Researcher: What makes this surface hard to bind? It is a wall of helices where greasy side chains (isoleucine, valine, leucine) sit among arginines, with a few acids and a tryptophan nearby.

Modeller: A binder has to do two jobs at once. It must cover the greasy patches with side chains of the right size, and it must live beside the arginines without bringing bare positive charge up to them. The target is the flagellar protein FliJ from Beijerinckiaceae, part of the flagellar export machinery. The binder is a three-helix miniprotein. All the effects we discuss come from computer-predicted structures and a computed judgement of their interfaces, not from measurement.

Researcher: Here are the two chains, and the starting design is the first incumbent.
Target sequence: MAECERVPSLSARFHKAKPMNERLRTARRILAVQFQLDRLAAWNLVDLEAQAAAVGDRHRDLIRFMDGESAFTGLFAAAMMCRLQALAEAKSAIASKIETQRVQFREERGRLRCAERIVAACEHAARKTAEANRLTEAIEAALRHGSSASRKLGEPN
Starting binder sequence: MKKSERRKKFFELPDDPKEQLEFFQESFEDFKKLTASGDNGFTPGEKEFIGDTFQKAFEVFVEAIKE

The two are predicted to dock like this:
Amino acid sequence: MAECERVPSLSARFHKAKPMNERLRTARRILAVQFQLDRLAAWNLVDLEAQAAAVGDRHRDLIRFMDGESAFTGLFAAAMMCRLQALAEAKSAIASKIETQRVQFREERGRLRCAERIVAACEHAARKTAEANRLTEAIEAALRHGSSASRKLGEPN
Amino acid sequence: MKKSERRKKFFELPDDPKEQLEFFQESFEDFKKLTASGDNGFTPGEKEFIGDTFQKAFEVFVEAIKE
Repeated sequence: MAECERVPSLSARFHKAKPMNERLRTARRILAVQFQLDRLAAWNLVDLEAQAAAVGDRHRDLIRFMDGESAFTGLFAAAMMCRLQALAEAKSAIASKIETQRVQFREERGRLRCAERIVAACEHAARKTAEANRLTEAIEAALRHGSSASRKLGEPN
Repeated sequence: MKKSERRKKFFELPDDPKEQLEFFQESFEDFKKLTASGDNGFTPGEKEFIGDTFQKAFEVFVEAIKE
């Protein structure tokens, strides 16, 4: 006898529900990954902004020093102008990187919200499936109990 | 014990880049198995998004390990 059951049962129906649970697990993993990518993008932006502030402070300090030391400035004018120009170029390079990173951060925030929507949809579907399975189990249990009771009624004392 | 700690950090990945890479590799293998079944419940757009996310994560963590 093929002890394999061909008649649909709660076990066979429950096995068909497995792809829904794996879908929810995958969606939750993607949300976790996308959350970390969002945090990394935010952290990179904060780091670039800190670099820009530091360069800005050094630039301002050099200007202030040059204004306050006319004799010293005259002796090292070419070196100080070279450094001032290097700081201006660094500010411009960092500003460009910040703009690029702002675009990247905005994109990651959008992807995070997409991952959240996918998880919410998967959670909703899983809840509906679980409710349907509980109802089916209750109906089948009632039918088995009714079948047993029918057998007892068929035996006269 | 380690299983319950992993569950507690479901939305918080490990700080160690090697453990994060193992998590992404594991997750990608699970996704490939789900996709191979053919009836996984994800739309084509969702499949592309998921694949793109794993690819981005690999690129990020490969760069992190280089440092």

Researcher: Take L13Y + F49L first. One mutation puts an aromatic ring in a loop, and the other removes one from helix 3. What happens?

Modeller: A large predicted loss, so the incumbent stays. In the incumbent, binder Leu13 rests against target Gln36, while binder Phe49 sits among target Ile30, Arg111, Cys114, Ala115 and Ile118, and its backbone hydrogen-bonds to Arg111. The new design has no dependable predicted placement, so there are no new contacts to read. The two mutations can't be separated here.

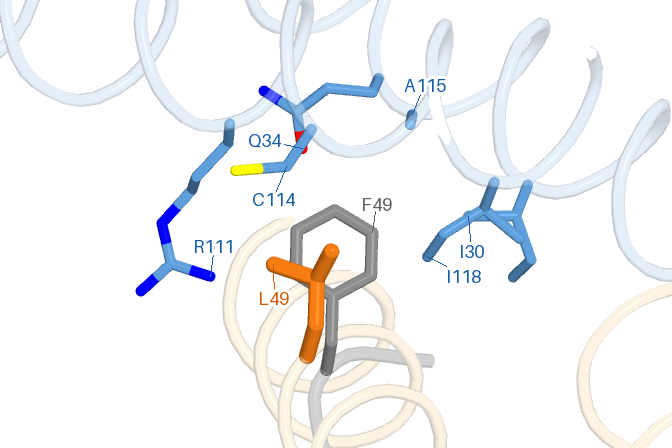
Close-up of F49L, with the old side chain in gray, the new one in orange and target residues Ile30, Gln34, Arg111, Cys114, Ala115 and Ile118 in blue. Throughout, dashed lines are the polar contacts of just the one model drawn; the text follows the consensus of the predictions, so the two can differ.

Researcher: What about F10A, which trims a large ring on helix 1 down to a methyl group?

Modeller: Predicted binding is essentially unchanged, and the incumbent stays. Phe10 only grazes target Ala32, so there is probably little to lose. Ala10 settles against target Leu40, and its backbone hydrogen-bonds to Gln36.

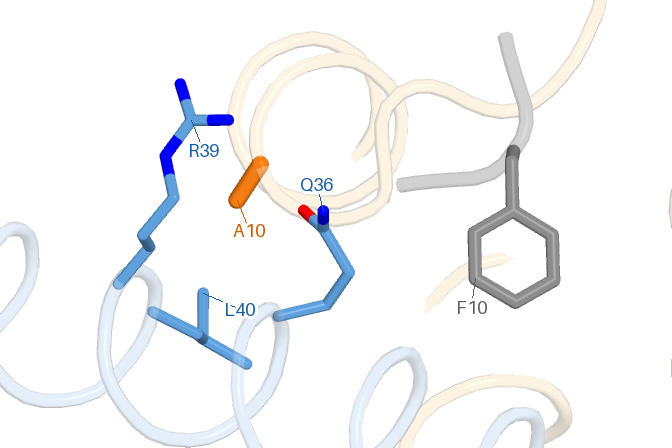
Close-up of F10A, with the old binder laid onto the new pose and target residues Gln36, Arg39 and Leu40 drawn.

Researcher: Next is E46R + V60A, both on helix 3: a charge reversal and a smaller greasy side chain.

Modeller: Predicted affinity is much lower, and the incumbent is kept. Glu46 lies against target Ile118, and Val60 covers target Leu37 and Leu40. Once both are changed, the predicted pose can't be trusted. The contacts therefore don't tell us which mutation matters.

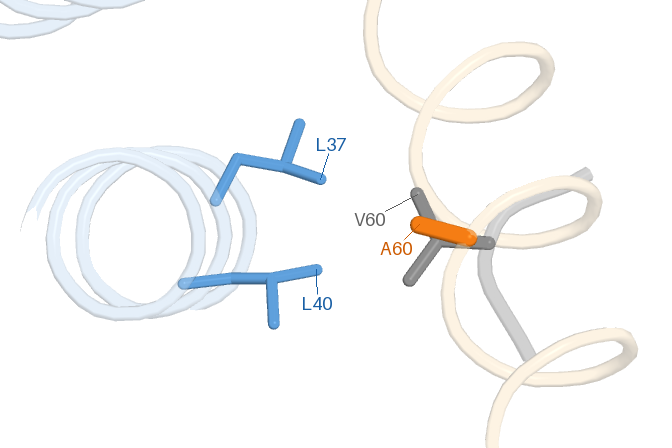
Close-up of V60A, with target residues Leu37 and Leu40 drawn.

Researcher: And R7L, which swaps a positive charge on helix 1 for a greasy side chain?

Modeller: No real change in predicted binding, so the incumbent holds. Arg7 has no steady contact with the target, and Leu7 makes only a light touch on target Leu40. A swap at a position this loosely engaged would be expected to matter little.

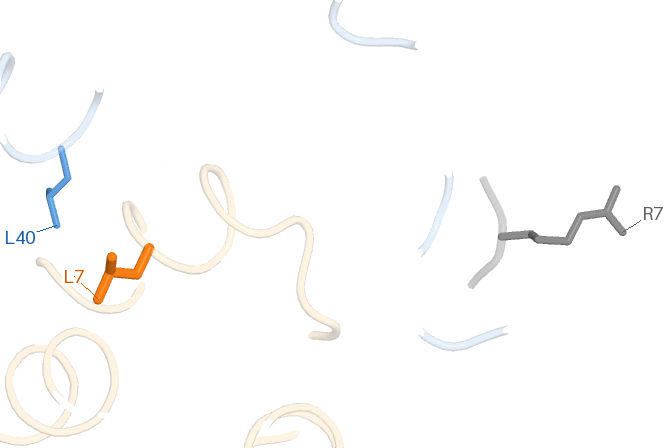
Close-up of R7L, with the old binder laid onto the new pose and target residue Leu40 drawn.

Researcher: Now three together: F11M + E12G + F54Y. That is a flexible side chain on helix 1, a glycine in the loop after it, and a hydroxyl added to a ring on helix 3.

Modeller: The predicted effect is positive, and this design becomes the incumbent. Phe11 brushes target Arg28, Ala32 and Phe35, whereas Met11 sits firmly on Gln36. Gly12 touches Gln36 as lightly as Glu12 did. Tyr54 keeps Phe54's contact with Ile30 and adds Arg29, perhaps because its polar hydroxyl suits a charged neighbor. Elsewhere, binder Phe10 gains Leu40 and Phe42 gains Cys122, while Phe24 loses Val33. The gain belongs to the trio, not to any one member.

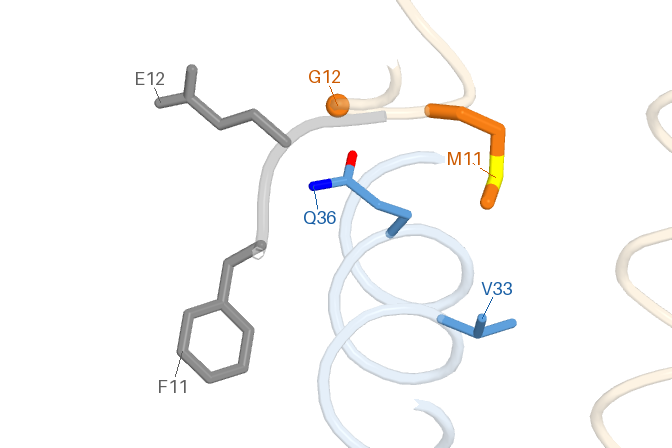
Close-up of F11M + E12G, with the old binder laid onto the new pose and target residues Val33 and Gln36 drawn.

Researcher: Then F23Y + N40D + Y54F. It adds a hydroxyl on helix 2 and an acid in a loop, and takes the helix 3 hydroxyl away again.

Modeller: Predicted binding is weaker, and the incumbent stays. Phe23 lies on target Arg29 and Val33, but Tyr23 only skims Arg29 and Ala32. Asp40 touches Arg23 as faintly as Asn40 did. Phe54 keeps Ile30 but gives up Arg29. The whole pose also shifts: Met11 moves onto Leu31, Ala32 and Phe35, Phe10 leaves Leu40, and Phe42 leaves Cys122. With so much moving, no single mutation can be blamed.

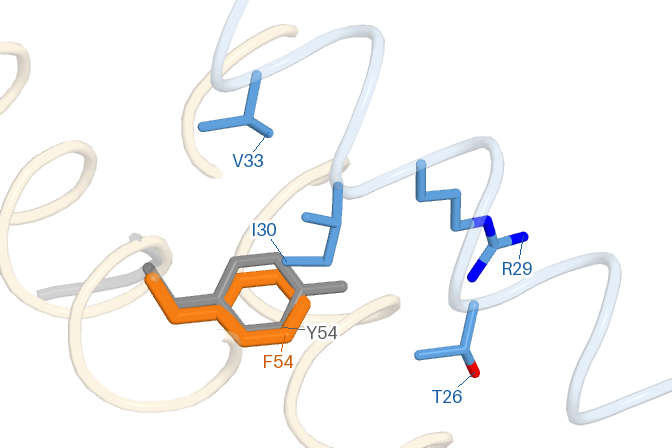
Close-up of Y54F, with target residues Thr26, Arg29, Ile30 and Val33 drawn.

Researcher: T53N is a single mutation in the middle of helix 3, one small polar side chain for another. Does it matter?

Modeller: Yes, it brings a large predicted loss, and the incumbent remains. Thr53 touches target Ile30, Val33 and Gln34 and hydrogen-bonds to Gln34 and Arg111. With Asn53 the predicted pose is no longer dependable. One plausible reason is that asparagine lacks threonine's methyl group, so it suits the greasy neighbors less well.

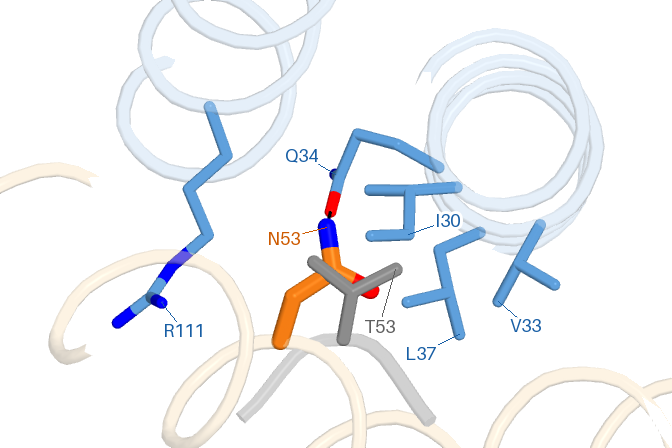
Close-up of T53N, with target residues Ile30, Val33, Gln34, Leu37 and Arg111 drawn.

Researcher: What of S27T + F42L + E46K? That adds a methyl on helix 2, swaps a loop ring for leucine, and reverses a charge on helix 3.

Modeller: Predicted affinity is far lower, so the incumbent is unchanged. Ser27 only grazes target Arg29. Phe42 covers Arg23, Thr26 and Cys122, and Glu46 rests on Ile118. The new design again lacks a trustworthy pose, so the loss can't be shared out among the three.

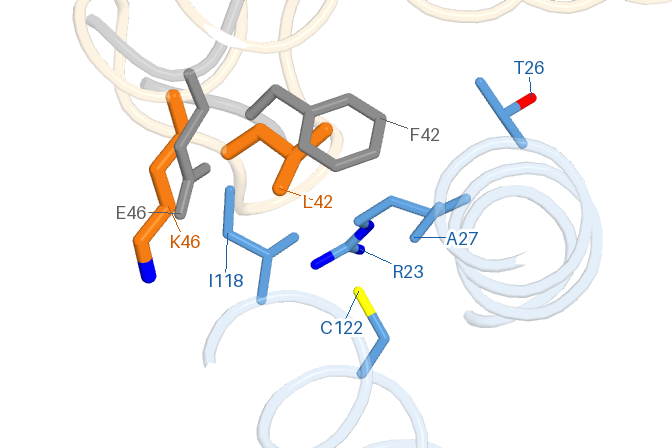
Close-up of F42L + E46K, with target residues Arg23, Thr26, Ala27, Ile118 and Cys122 drawn.

Researcher: Let's return to helix 3 with F49L on its own.

Modeller: The predicted loss is large again, this time with a pose we can read, and the incumbent stays. Leu49 still meets target Arg111 and Cys114, but it loses Ile30, Ala115, Ile118 and the backbone hydrogen bond to Arg111. Binder Phe23 also comes away from Arg29. Leucine is probably too small to reach everything the phenylalanine ring covers. Here the mutation stands alone, so the loss is its own.

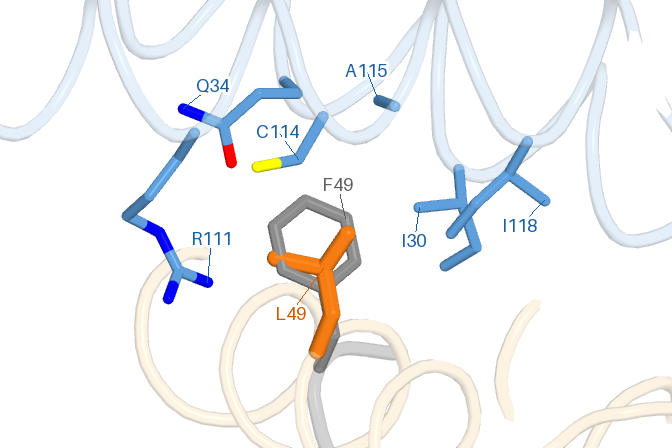
Close-up of F49L, with target residues Ile30, Gln34, Arg111, Cys114, Ala115 and Ile118 drawn.

Researcher: How about F23Y + Y54F, the earlier trio without the loop acid?

Modeller: Predicted binding is reduced, and the incumbent holds. Tyr23 keeps target Arg29 but drops Val33, while Phe54 keeps Ile30 but drops Arg29. Phe10 again loses Leu40, and Phe42 loses Cys122. So the pair is predicted to be harmful even without N40D, though we still can't say which of the two does it.

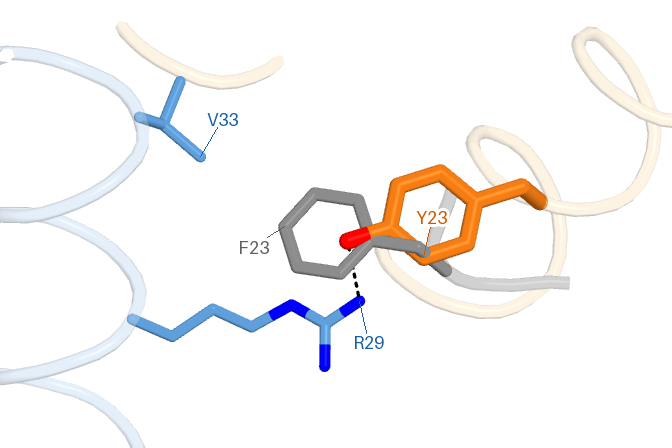
Close-up of F23Y, with target residues Arg29 and Val33 drawn.

Researcher: Next, F24N + K56R. One puts a polar side chain on helix 2, and the other trades one positive charge for another on helix 3.

Modeller: A predicted gain, and a new incumbent. Phe24 has no steady contact, and Asn24 just touches target Val33. Lys56 pairs with target Glu108 while lying against Arg111, a like charge. Arg56 pairs with both Glu107 and Glu108 and reaches Leu37, though Arg111 is still close. The second acid may help offset that repulsion. At the far end, Lys3 gains a salt bridge to Asp47, Arg7 meets Trp43, and Phe10 trades Leu40 for Ala42. Phe23 loses Val33, and Phe42 loses Cys122. The two mutations share the credit.

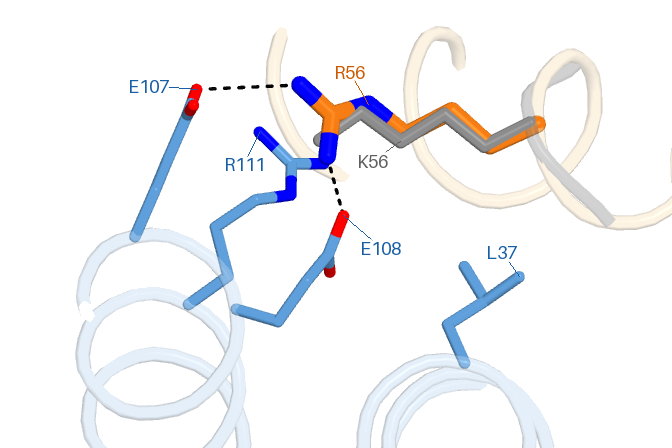
Close-up of K56R, with target residues Leu37, Glu107, Glu108 and Arg111 drawn.

Researcher: Phe10 now has more around it. What does F10D do?

Modeller: Predicted binding is about the same, so the incumbent stays. That is surprising, because Phe10 lies on target Arg39, Ala42 and Trp43, and Asp10 has no steady contact at all. Lys3 also loses its salt bridge to Asp47, Arg6 leaves Trp43, and Met11 leaves Arg39. The contacts don't explain why so much can go at so little predicted cost.

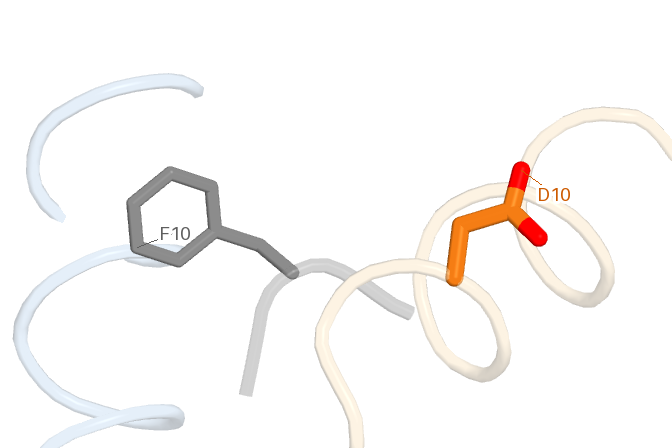
Close-up of F10D, with the old binder laid onto the new pose and no target residue close enough to be drawn.

Researcher: Now L34D + G41Q + A57L: an acid on helix 2, a longer side chain in the loop, and more greasy bulk on helix 3.

Modeller: A large predicted loss, and no change of incumbent. Leu34 lightly touches target Glu22, Arg23 and Thr26, but Asp34 ends up near Glu22, and two negative charges should repel. Gln41 lies on Arg23, but the backbone hydrogen bond Gly41 made there is gone. Leu57 presses on Val33, where Ala57 only grazed Val33 and Leu37. Asn24 gains a hydrogen bond to Arg29, yet Asp30 loses its salt bridge to that same residue. Arg6 also leaves Trp43, and Thr53 leaves Gln34. The three can't be untangled.

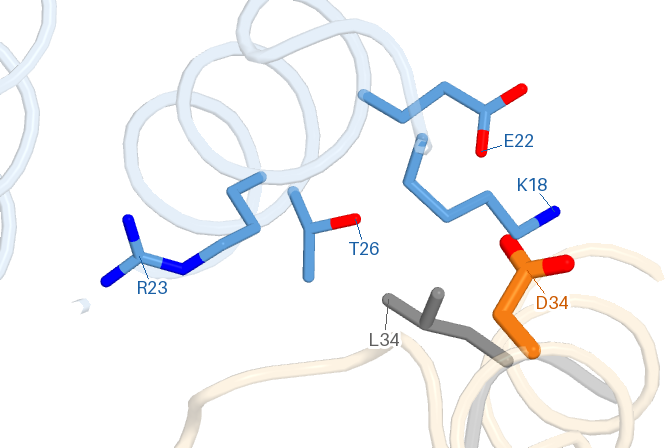
Close-up of L34D, with target residues Lys18, Glu22, Arg23 and Thr26 drawn.

Researcher: F23E + Y54L puts an acid on helix 2 near a target arginine, and replaces the helix 3 tyrosine with leucine. Does the opposite charge pay?

Modeller: Not in this pairing: predicted affinity is lower, and the incumbent stays. Phe23 rests on target Arg29, but Glu23 makes no steady contact with it. Leu54 still touches Ile30, just as Tyr54 does. Gln20 gains a hydrogen bond to Gln36 and Leu34 firms up on Thr26, so the loss isn't fully explained.

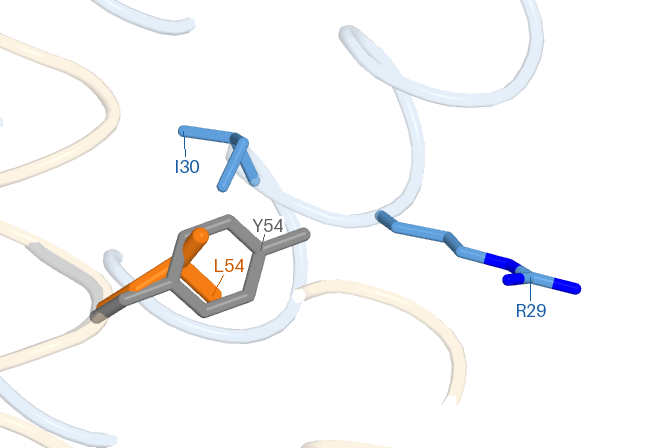
Close-up of Y54L, with target residues Arg29 and Ile30 drawn.

Researcher: Then M11I alone, a flexible greasy side chain for a branched one on helix 1.

Modeller: Predicted binding is improved, and this design is the new incumbent. Met11 touches target Arg39 and Leu40, and Ile11 holds both and adds Gln36. Nearby, Gly12's backbone and Gln20 each gain a hydrogen bond to Gln36, while Ser27 loses Arg29. The stiffer isoleucine may simply settle better here. As the only mutation, it earns the predicted gain.

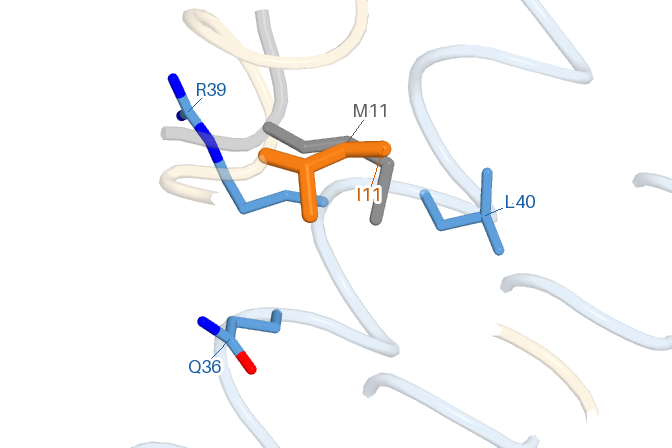
Close-up of M11I, with target residues Gln36, Arg39 and Leu40 drawn.

Researcher: What if F10A + I11M + I50F go in together? Two act on helix 1, and the third brings a ring to helix 3.

Modeller: The predicted effect is negative, and the incumbent stays. Phe10 covers target Arg39, Ala42 and Trp43 and has a backbone hydrogen bond to Arg39, whereas Ala10 only brushes Arg39 and Trp43. Met11 loses Gln36, Gly12 loses its hydrogen bond there, and Arg6 leaves Trp43. On helix 3, Phe50 keeps Ile50's contact with Ile30 and adds Thr26 and Ile118. Ser27 regains Arg29 and Arg56 gains a hydrogen bond to Gln34, but Thr53 loses its own to Arg111. Undoing M11I probably contributes to the loss, but the shares aren't separable.

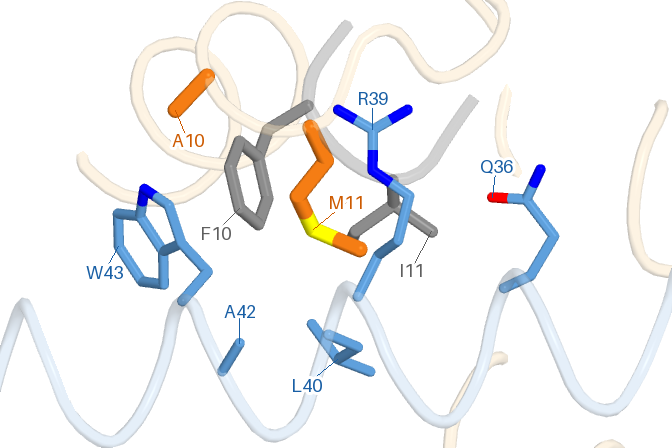
Close-up of F10A + I11M, with target residues Gln36, Arg39, Leu40, Ala42 and Trp43 drawn.

Researcher: Consider K3R + F23L, a like-for-like charge on helix 1 and a smaller greasy side chain on helix 2.

Modeller: Predicted binding is unchanged, to within what the predictions can tell, and the incumbent is kept. Arg3 holds both of Lys3's contacts, resting on target Trp43 and pairing with Asp47, as the same charge would suggest. Leu23 loses Phe23's contact with Arg29, and Thr53 lets go of Gln34.

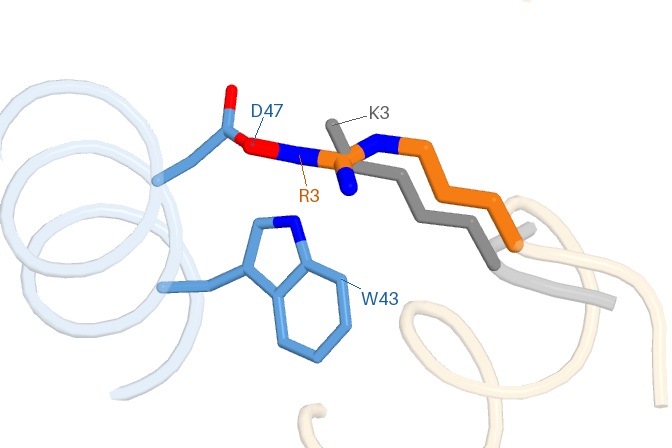
Close-up of K3R, with target residues Trp43 and Asp47 drawn.

Researcher: E46K + F49Q changes a charge and a ring on the same face of helix 3. What is the result?

Modeller: Predicted binding is far weaker, and the incumbent stays. Lys46 loses Glu46's contact with target Ile118. Gln49 merely brushes Arg111 and Cys114, where Phe49 also covers Ile30, Ala115 and Ile118. A polar side chain is likely a poor substitute among those greasy residues. Leu34 trades Glu22 for Arg23, Ser27 meets Arg29, and Asp39's backbone hydrogen-bonds to Arg23, but Phe42 leaves Thr26 and Thr53 leaves Ile30.

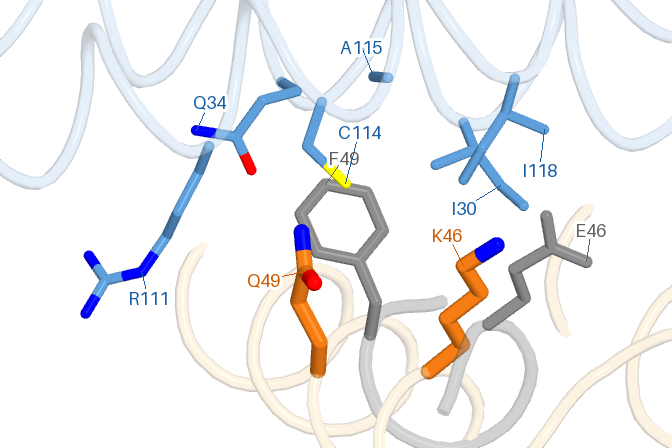
Close-up of E46K + F49Q, with target residues Ile30, Gln34, Arg111, Cys114, Ala115 and Ile118 drawn.

Researcher: And I50F + V60A, a ring gained at one point on helix 3 and bulk lost at another?

Modeller: Predicted affinity is higher, and this design takes over as the incumbent. Phe50 spans target Thr26, Ile30 and Ile118, where Ile50 reaches only Ile30. Ala60 just skims Leu37 and Leu40, which Val60 covers more fully. The larger ring plausibly outweighs the bulk lost at 60, but neither mutation is tested alone.

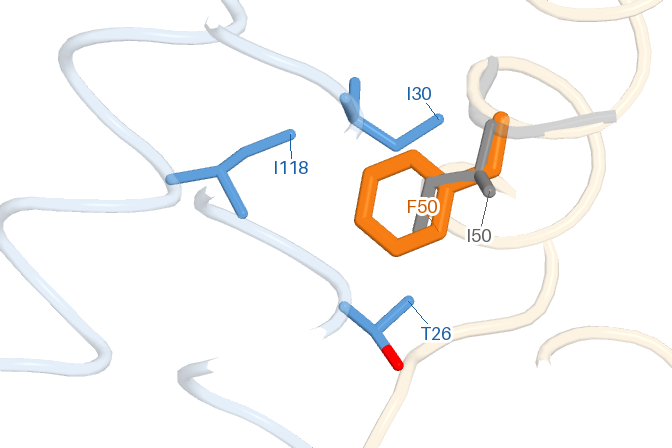
Close-up of I50F, with target residues Thr26, Ile30 and Ile118 drawn.

Researcher: So where do we finish?

Modeller: With that design, the best of all those tried and predicted to be far better than the start. It differs from the start by F11I, E12G, F24N, I50F, F54Y, K56R and V60A.
Final binder sequence: MKKSERRKKFIGLPDDPKEQLEFNQESFEDFKKLTASGDNGFTPGEKEFFGDTYQRAFEAFVEAIKE

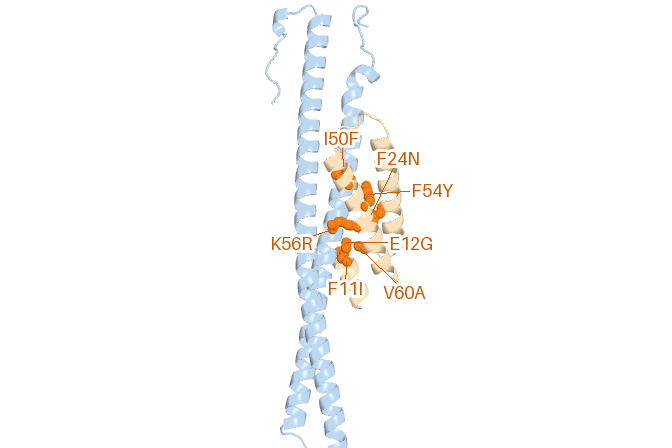
The whole final complex, with the target in pale blue, the binder in pale orange and the side chains that differ from the start as orange spheres.

Researcher: What does this target want from a binder?

Modeller: The predictions favor a helix 3 that carries the core. Position 49 wants phenylalanine against target Arg111, Cys114, Ala115 and Ile118: leucine alone costs a great deal, and glutamine appears in another large loss. Position 53 wants threonine, since asparagine alone is just as damaging. Phenylalanine at 50 widens the greasy contact, though it appears in one losing design and one winning one. Arginine at 56 can pair with target Glu107 and Glu108, but its gain is shared with F24N.

Researcher: And the rest of the surface?

Modeller: On helix 1, position 11 favors isoleucine over methionine beside target Gln36, Arg39 and Leu40, the clearest small improvement in side-chain shape. Position 3 wants a positive charge for Asp47, and lysine or arginine seems to serve. Position 10 is forgiving: alanine and aspartate each leave predicted binding about level when tried alone. Tyrosine at 54 is a reasonable choice, but every test of it includes other mutations.

Researcher: What should a designer avoid?

Modeller: Above all, shrinking Phe49 or making it polar, and replacing Thr53. More tentatively, avoid a positive charge at 46 and an acid at 34 near target Glu22, and keep the ring at 42 over Arg23 and Thr26. Those changes appear only in combinations with large predicted losses, so each is a caution, not a rule.